# Mutations in a minibinder against a Mesorhizobium TOBE domain-containing protein

The target was a TOBE domain-containing protein from an unclassified Mesorhizobium.

Target sequence, possibly a single domain of the protein: PAMNMLRGEIAIDGGSPSFRGSGGISLPLAAVPSTGSGEQVVLGIRPEHLQLSQDEGIPVTVVVVEPTGSEVQLIGRTAGGDEIVANFRERHSFTPGETVRLTAEPGLIHLFHGETGQRFELRARQ

Starting binder sequence: SPEDDVETFNKMLKLVVEMGMAAESFMDMIIEFFDEDSLLAKVAKEAKEKGMGKIEFLKLMRKELKKSKEDNSEYIKGINKTIKILEANQ

Co-folded model of the target and the binder:
């Protein structure tokens, strides 16, 4: 399956790292080195690892909803113009044009360095 | 799907050009996204082990895609365009 890829930068706020992307995107991350603050990165997240959230995560405007057996695929667009695909194991009722919020466990998020070639290690909370 | 895979690869190529992404990051994205036994992932792993630069890697990928019996013309189009851009910027 395709991986969602978003451009952005690392922000560290009070010791808590986050990914900041265009269109107001903010996602919590696993621990990263403090030298990573402000660094340009590509965030990767698989559609099956995105979760609906009430108050946090990526705001996504629903474009298409496609049932796939007992699952549902949501195709949406961020305010920054990026396409986001999410796959949910249960049927969810979505209306095209509504905004939902999508988040992911920090340990399931992939980060790729823009310039140095180093891949950040992402770790689940210990 | 094969169409989704080509689209994803083309998005990766665009990121490489636009961000000046390092070769190893590009190879790591391919290894992470595509199936372990896919041609794309196998070539990316070889290139990473050998410490290849971006242009050398893309030329290797193009070579391997041309050997395949599958129609990889869309991959090759994207690779050719990207190599031209990268060579022009040297």
């Amino acid at each position: 399956p395709a991986m969602n890829m978003l451009r952005g930068e690392i922000a560290i706020d009070g010791g808590s790292p986050s990914f900041r992307g265009s269109g107001g995107i903010s996602l919590p991350l696993a621990a990263v080195p403090s030298t990573g603050s402000g660094e340009q990165v590509v965030l990767g997240i698989r559609p099956e690892h995105l979760q609906l959230s009430q108050d946090e995560g990526i705001p996504v405007t629903v474009v298409v909803v496609e049932p796939t057996g007992s699952e549902v695929q949501l195709i949406g667009r961020t305010a920054g113009g990026d396409e986001i695909v999410a796959n949910f194991r249960e049927r969810h009722s979505f209306t095209p044009g509504e905004t939902v919020r999508l988040t992911a466990e920090p340990g399931l998020i992939h980060l790729f360095h823009g310039e140095t070639g180093q891949r950040f290690e992402l770790r689940a909370r210990q | 799907s094969p169409e989704d895979d080509v689209e994803t690869f083309n998005k990766m190529l665009k990121l490489v050009v636009e961000m000046g992404m390092a070769a190893e990051s590009f190879m790591d994205m391919i290894i992470e996204f595509f199936d372990e036994d896919s041609l794309l992932a196998k070539v990316a792993k070889e290139a990473k082990e050998k410490g290849m630069g971006k242009i050398e890697f893309l030329k290797l990928m193009r070579k391997e895609l041309k050997k395949s019996k599958e129609d990889n013309s869309e991959y090759i189009k994207g690779i050719n365009k990207t190599i031209k851009i990268l060579e022009a910027n040297q």

All structures and binding outcomes described here came from computation, and none was measured.

## The binder loop between helices 1 and 2

In trial 1, mutating M to H at binder position 21 was predicted to impair binding severely. In the starting design, this loop methionine lay against target V42, and its backbone formed a hydrogen bond with the backbone of target G114. The variant could not be placed on the target with confidence, so its contacts were unknown. A rigid, polar ring may have been a poor substitute for a flexible, nonpolar chain beside valine. The starting design remained the parent.

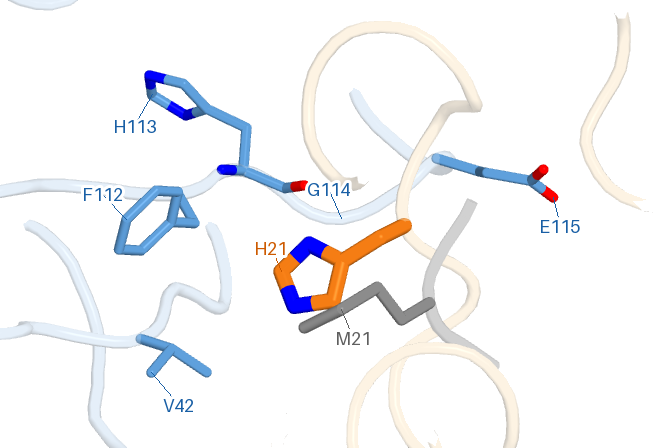
M to H at position 21 near target V42 and F112 to E115, with the old side chain in gray, the new one in orange and target residues in blue. These views use one predicted model apiece and draw its polar contacts as dashes; the text counts only contacts that most of the models share.

Following mutation of A to P at position 22 in trial 2, predicted binding was greatly enhanced. The alanine had only grazed the target loop from G114 to G117, whereas proline settled against target H113, E115 and T116. Elsewhere, binder D4 gained contact with target P1, and binder M19 lost contact with target Q40 and V41. Proline offers more nonpolar surface than alanine and restricts the backbone, so it may have both filled the space and steadied the binder loop. This variant became the parent.

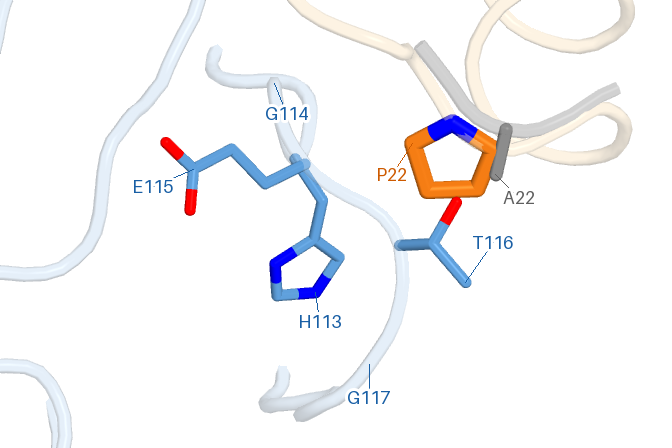
A to P at position 22, beside target residues H113 to G117.

## The helices and loop around target F112, R7 and M5

The variant in trial 3, D to N at position 28, was expected to lose much of the parent's affinity. Both side chains rested on target F112 from binder helix 2. Binder E7 gained contact with target A2, and binder K11 formed a hydrogen bond to the backbone of target M3. However, binder P22 parted from target H113, binder F33 parted from target G44, and a backbone hydrogen bond from binder E32 to target R46 disappeared. Removing the charge, with little change in size, may therefore have unsettled the wider interface. The mutation was dropped.

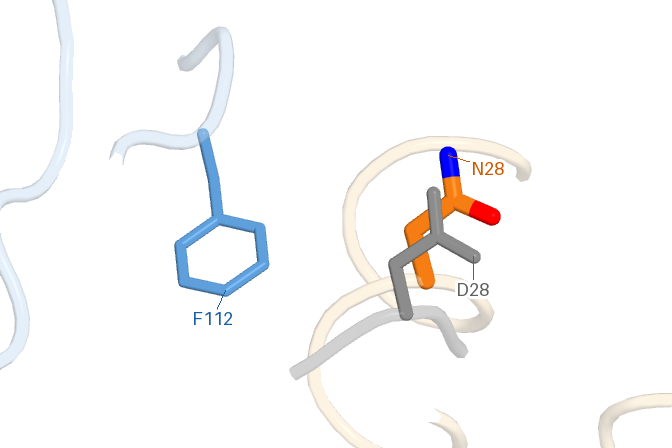
D to N at position 28, with target F112.

For the variant in trial 4, N to R at position 10, the computed affinity held roughly steady. Neither residue made a persistent contact with the target from this site on helix 1, although binder S25 gained packing against target H113. A longer, positively charged side chain apparently had little to act on here, and the parent kept N10.

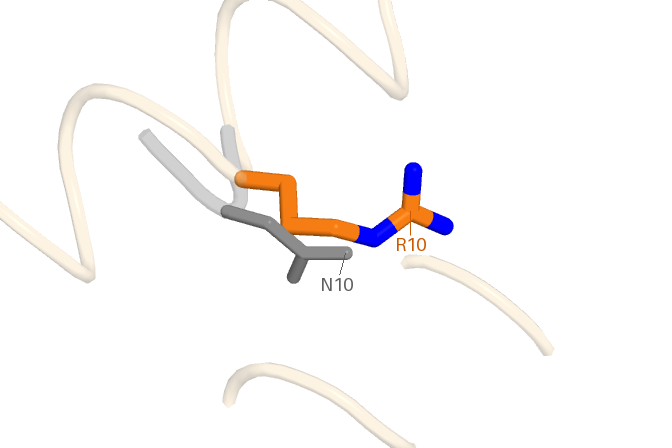
N to R at position 10, with no target residue near enough to be drawn.

In trial 5, mutating P to H at position 22 was predicted to weaken binding sharply. Histidine kept the contact with target E115 but not those with H113 and T116. Binder G20 gained a hydrogen bond between its backbone and that of target E115, and binder M19 exchanged target G114 for Q40 and V41. Binder L15 also lost target M5, and binder F33 lost target H110. The new contacts seemingly could not replace the fit and rigidity of proline, which was retained.

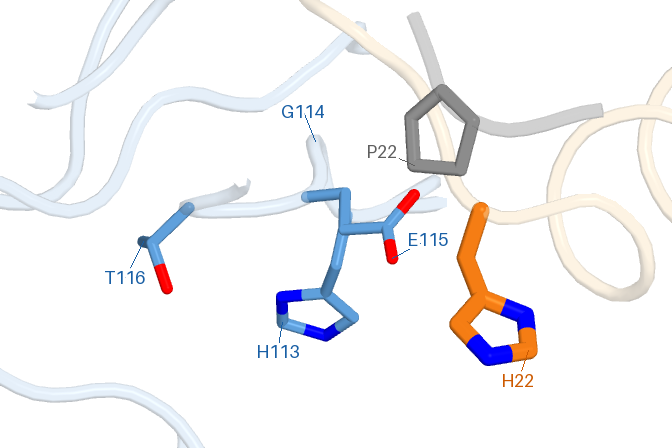
P to H at position 22, beside target H113 to T116.

Following mutation of E to A at position 18 in trial 6, modelled binding was reduced. The glutamate, on helix 1, had lain along target R7 and formed a salt bridge with it. Alanine hardly reached the arginine and offered no opposing charge. Either the lost packing or the lost charge could have accounted for the decline, and the parent was unchanged.

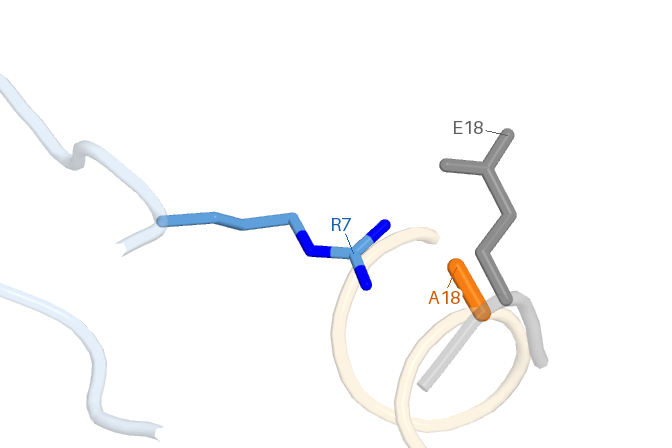
E to A at position 18, with target R7.

The variant in trial 7, E to D at position 18, was expected to keep about the affinity of the parent. Aspartate, shorter by a methylene group, also gave up the packing and salt bridge and made only marginal contact with target R7. The contrast with alanine suggested that a negative charge near the arginine mattered more than direct contact, since electrostatic attraction persists over a distance. With no clear gain, E18 stayed.

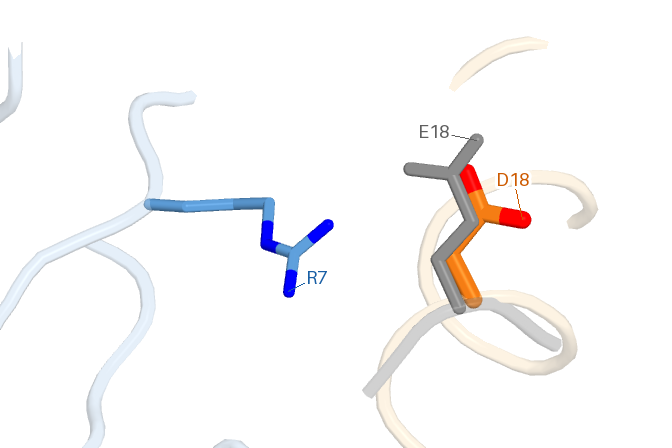
E to D at position 18, with target R7.

For the variant in trial 8, K to R at position 11, the predicted affinity was essentially unchanged. The lysine, on helix 1, had rested on target M5 and formed a salt bridge with target E83. Arginine preserved the M5 contact but replaced the salt bridge with a hydrogen bond to the backbone of target M3. The polar interactions may have been of similar value, with either long side chain able to cover the methionine. Lysine was kept.

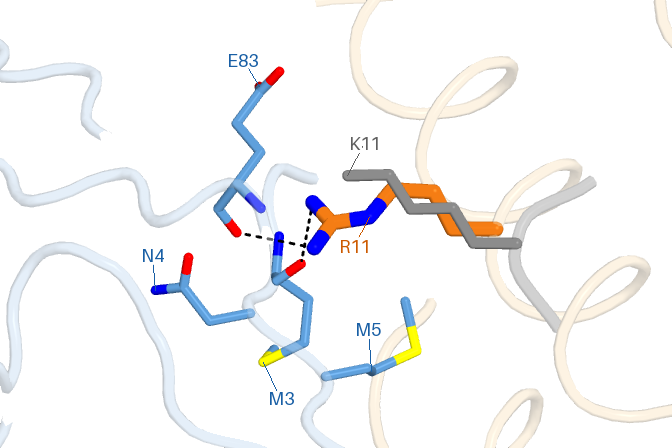
K to R at position 11, near target M3, N4, M5 and E83.

## The loop and helix 2 opposite target F112 to G117

In trial 9, mutating P to S at position 22 was predicted to impair binding greatly. Serine formed a hydrogen bond to the backbone of target G117 but lacked proline's packing against target H113, E115 and T116. Binder D4 gained contact with target A2, and binder M19 regained target Q40 and V41. Alanine, histidine and serine had now all fared much worse than proline, which pointed to the shape of its ring or its constraint on the backbone. The parent kept P22.

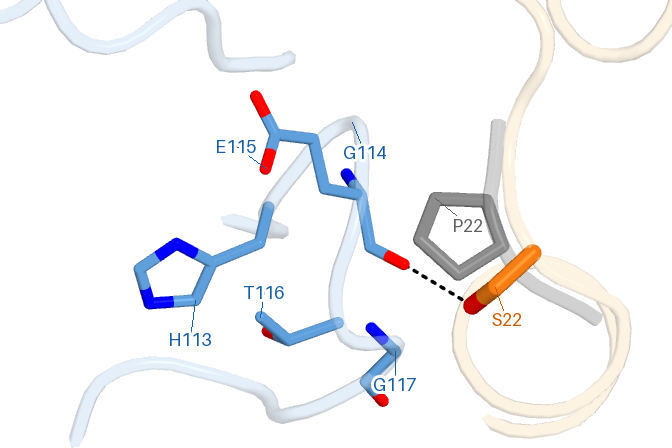
P to S at position 22, beside target H113 to G117.

Following mutation of D to E at position 28 in trial 10, computed binding was reduced. Glutamate lay against target F112 as aspartate had, and binder F33 gained contact with target M5. These contacts did not explain the loss, but a negative charge alone was apparently not enough at this position. The mutation was not carried forward.

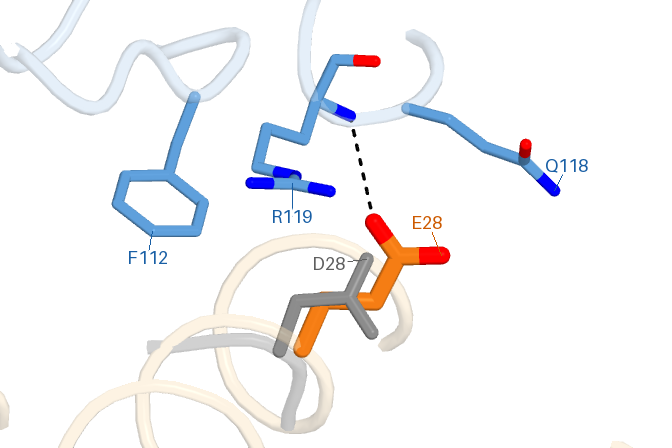
D to E at position 28, near target F112, Q118 and R119.

The variant in trial 11, M to H at position 21, this time in the parent carrying P22, was expected to suffer a large loss of affinity. Methionine still contacted target V42 in this parent, and histidine again yielded no reliable model of the complex. The neighboring proline thus did not rescue the substitution, consistent with a preference for a flexible, nonpolar side chain here. M21 was retained.

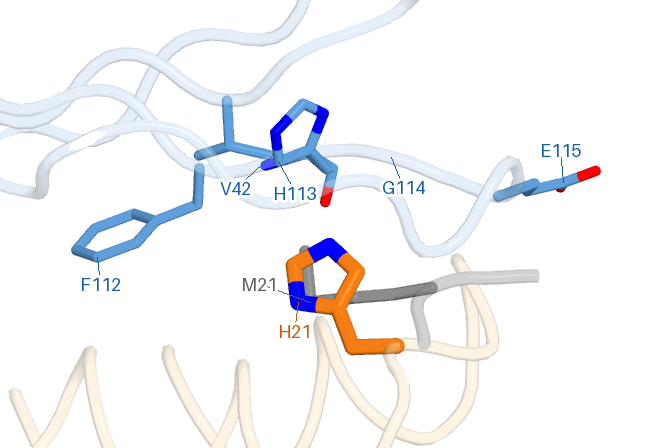
M to H at position 21, near target V42 and F112 to E115.

For the variant in trial 12, D to Y at position 28, the predicted affinity declined steeply. Although aromatic rings can stack, tyrosine only brushed target F112, against which aspartate had packed. Binder M21 lost target V42 and binder P22 lost target H113, while binder F33 gained target M5. The bulky ring may have shifted helix 2 enough to loosen the adjoining loop. The parent was unchanged.

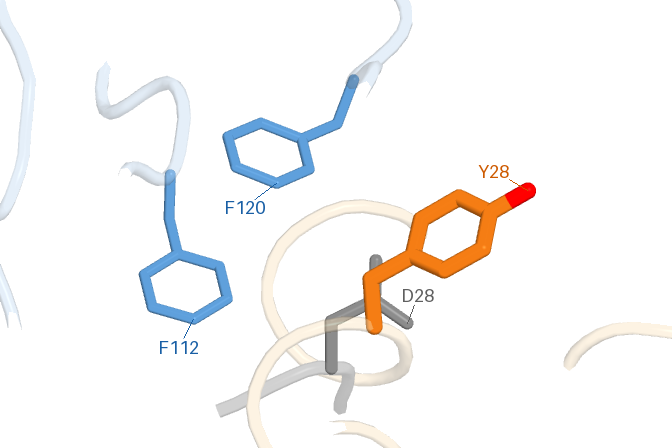
D to Y at position 28, near target F112 and F120.

In trial 13, mutating S to E at position 25 was predicted to damage binding severely. The serine, on helix 2, had formed a hydrogen bond to the backbone of target H113. No dependable binding arrangement emerged for the variant. A site so close to the target backbone probably had little room for a longer, charged side chain, and serine was kept.

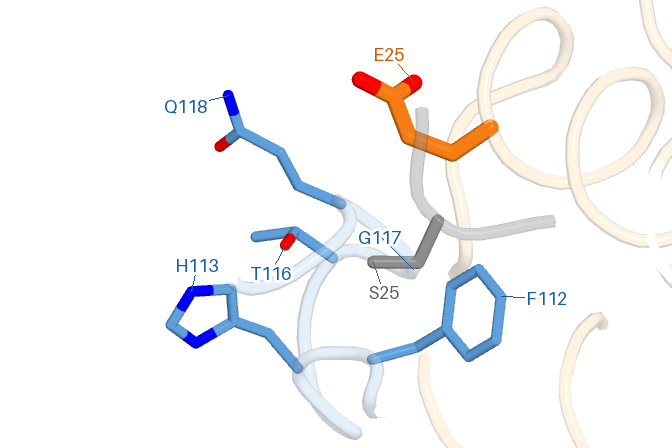
S to E at position 25, near target F112, H113 and T116 to Q118.

Following mutation of D to L at position 28 in trial 14, modelled binding was weakened. Leucine maintained the contact with target F112, and binder F33 again gained target M5. A nonpolar side chain would ordinarily suit a phenylalanine neighbor, so the contacts left this result unexplained. Aspartate stayed, having outperformed replacements that preserved its size, preserved its charge or added nonpolar surface.

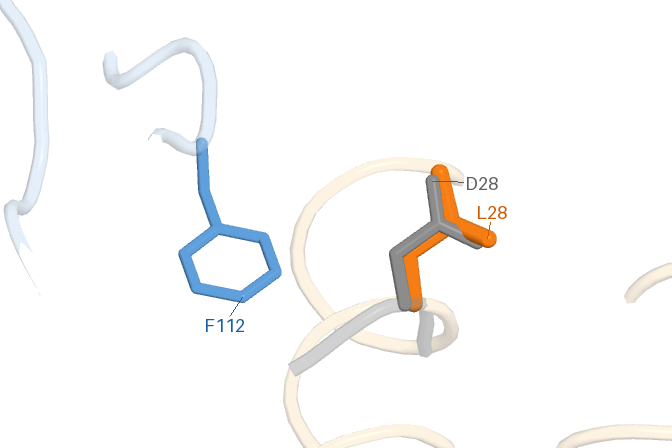
D to L at position 28, with target F112.

## Helix 1 against the target strand bearing M5 and R7

The variant in trial 15, L to Y at position 15, was expected to gain affinity for the target. Tyrosine lay against target M5, R7 and V42, just as leucine had. Nearby, binder K11 gained a hydrogen bond to the backbone of target M5 and a salt bridge with target D82. Binder F33 exchanged target H110 for M5, and binder E32 lost its backbone hydrogen bond to target R46. The broad ring may have covered the nonpolar patch and the arginine side chain more fully, although the new interactions of K11 could also have contributed. This variant became the parent.

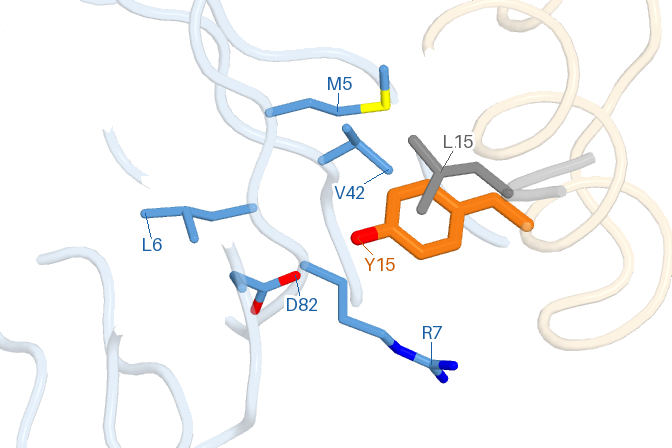
L to Y at position 15, near target M5, R7, V42 and D82.

For the variant in trial 16, M to Y at position 12, the predicted affinity fell sharply. Binder M12 had rested against target M5, and with tyrosine the placement of the binder became uncertain. Unlike position 15, about a helical turn away, this site may have lacked room for a rigid aromatic ring. The mutation was dropped.

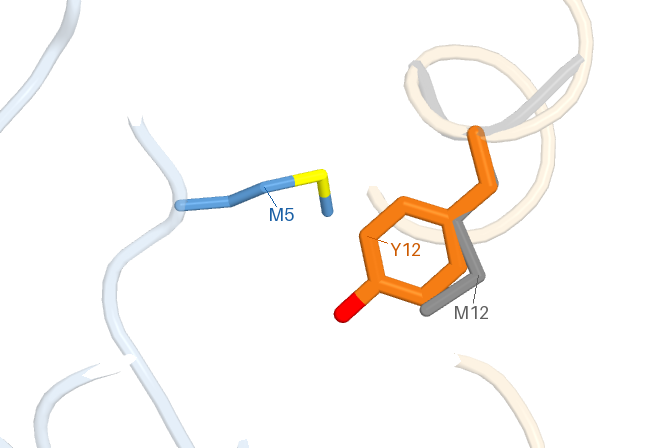
M to Y at position 12 beside target M5, with the variant superimposed on the parent's pose.

## The interface as a whole

The best design was that of trial 15, which combined A to P at position 22 with L to Y at position 15. It was predicted to bind far better than the starting design, and its interface was modelled with confidence.

Final binder sequence: SPEDDVETFNKMLKYVVEMGMPAESFMDMIIEFFDEDSLLAKVAKEAKEKGMGKIEFLKLMRKELKKSKEDNSEYIKGINKTIKILEANQ

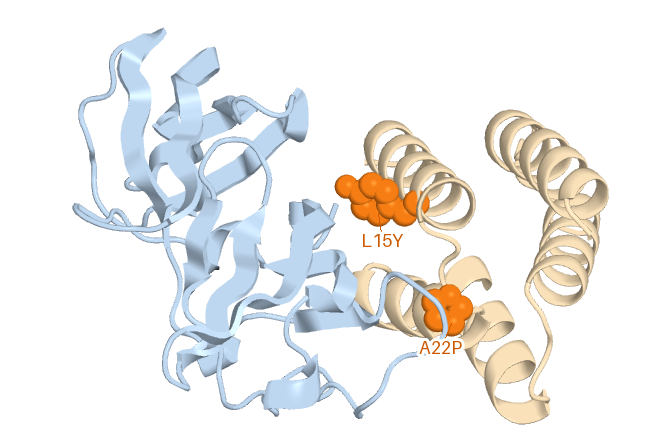
The whole final complex, with the target in pale blue, the binder in pale orange and the side chains that differ from the start as orange spheres.

On binder helix 1, the predictions favored broad coverage of target M5, R7 and V42, with tyrosine at position 15 flanked by methionines at 12 and 19. They also favored an acidic residue at position 18, opposite target R7, and accepted either lysine or arginine at 11. In the binder loop, they favored methionine at 21 and, strongly, proline at 22 against target H113, E115 and T116.

On helix 2, the predictions favored a small hydrogen-bonding serine at 25, facing the backbone of target H113, and aspartate at 28 beside target F112. Binder M29, E32 and F33 also surrounded F112, with E32 hydrogen-bonded to target H110, but these positions, like 19, were not varied.

The predictions disfavored removing the charge at binder position 18, replacing P22 or D28, and introducing tyrosine at 12, histidine at 21 or glutamate at 25. Added hydrogen bonds did not by themselves improve predicted binding, and the value of an aromatic ring depended on where it sat.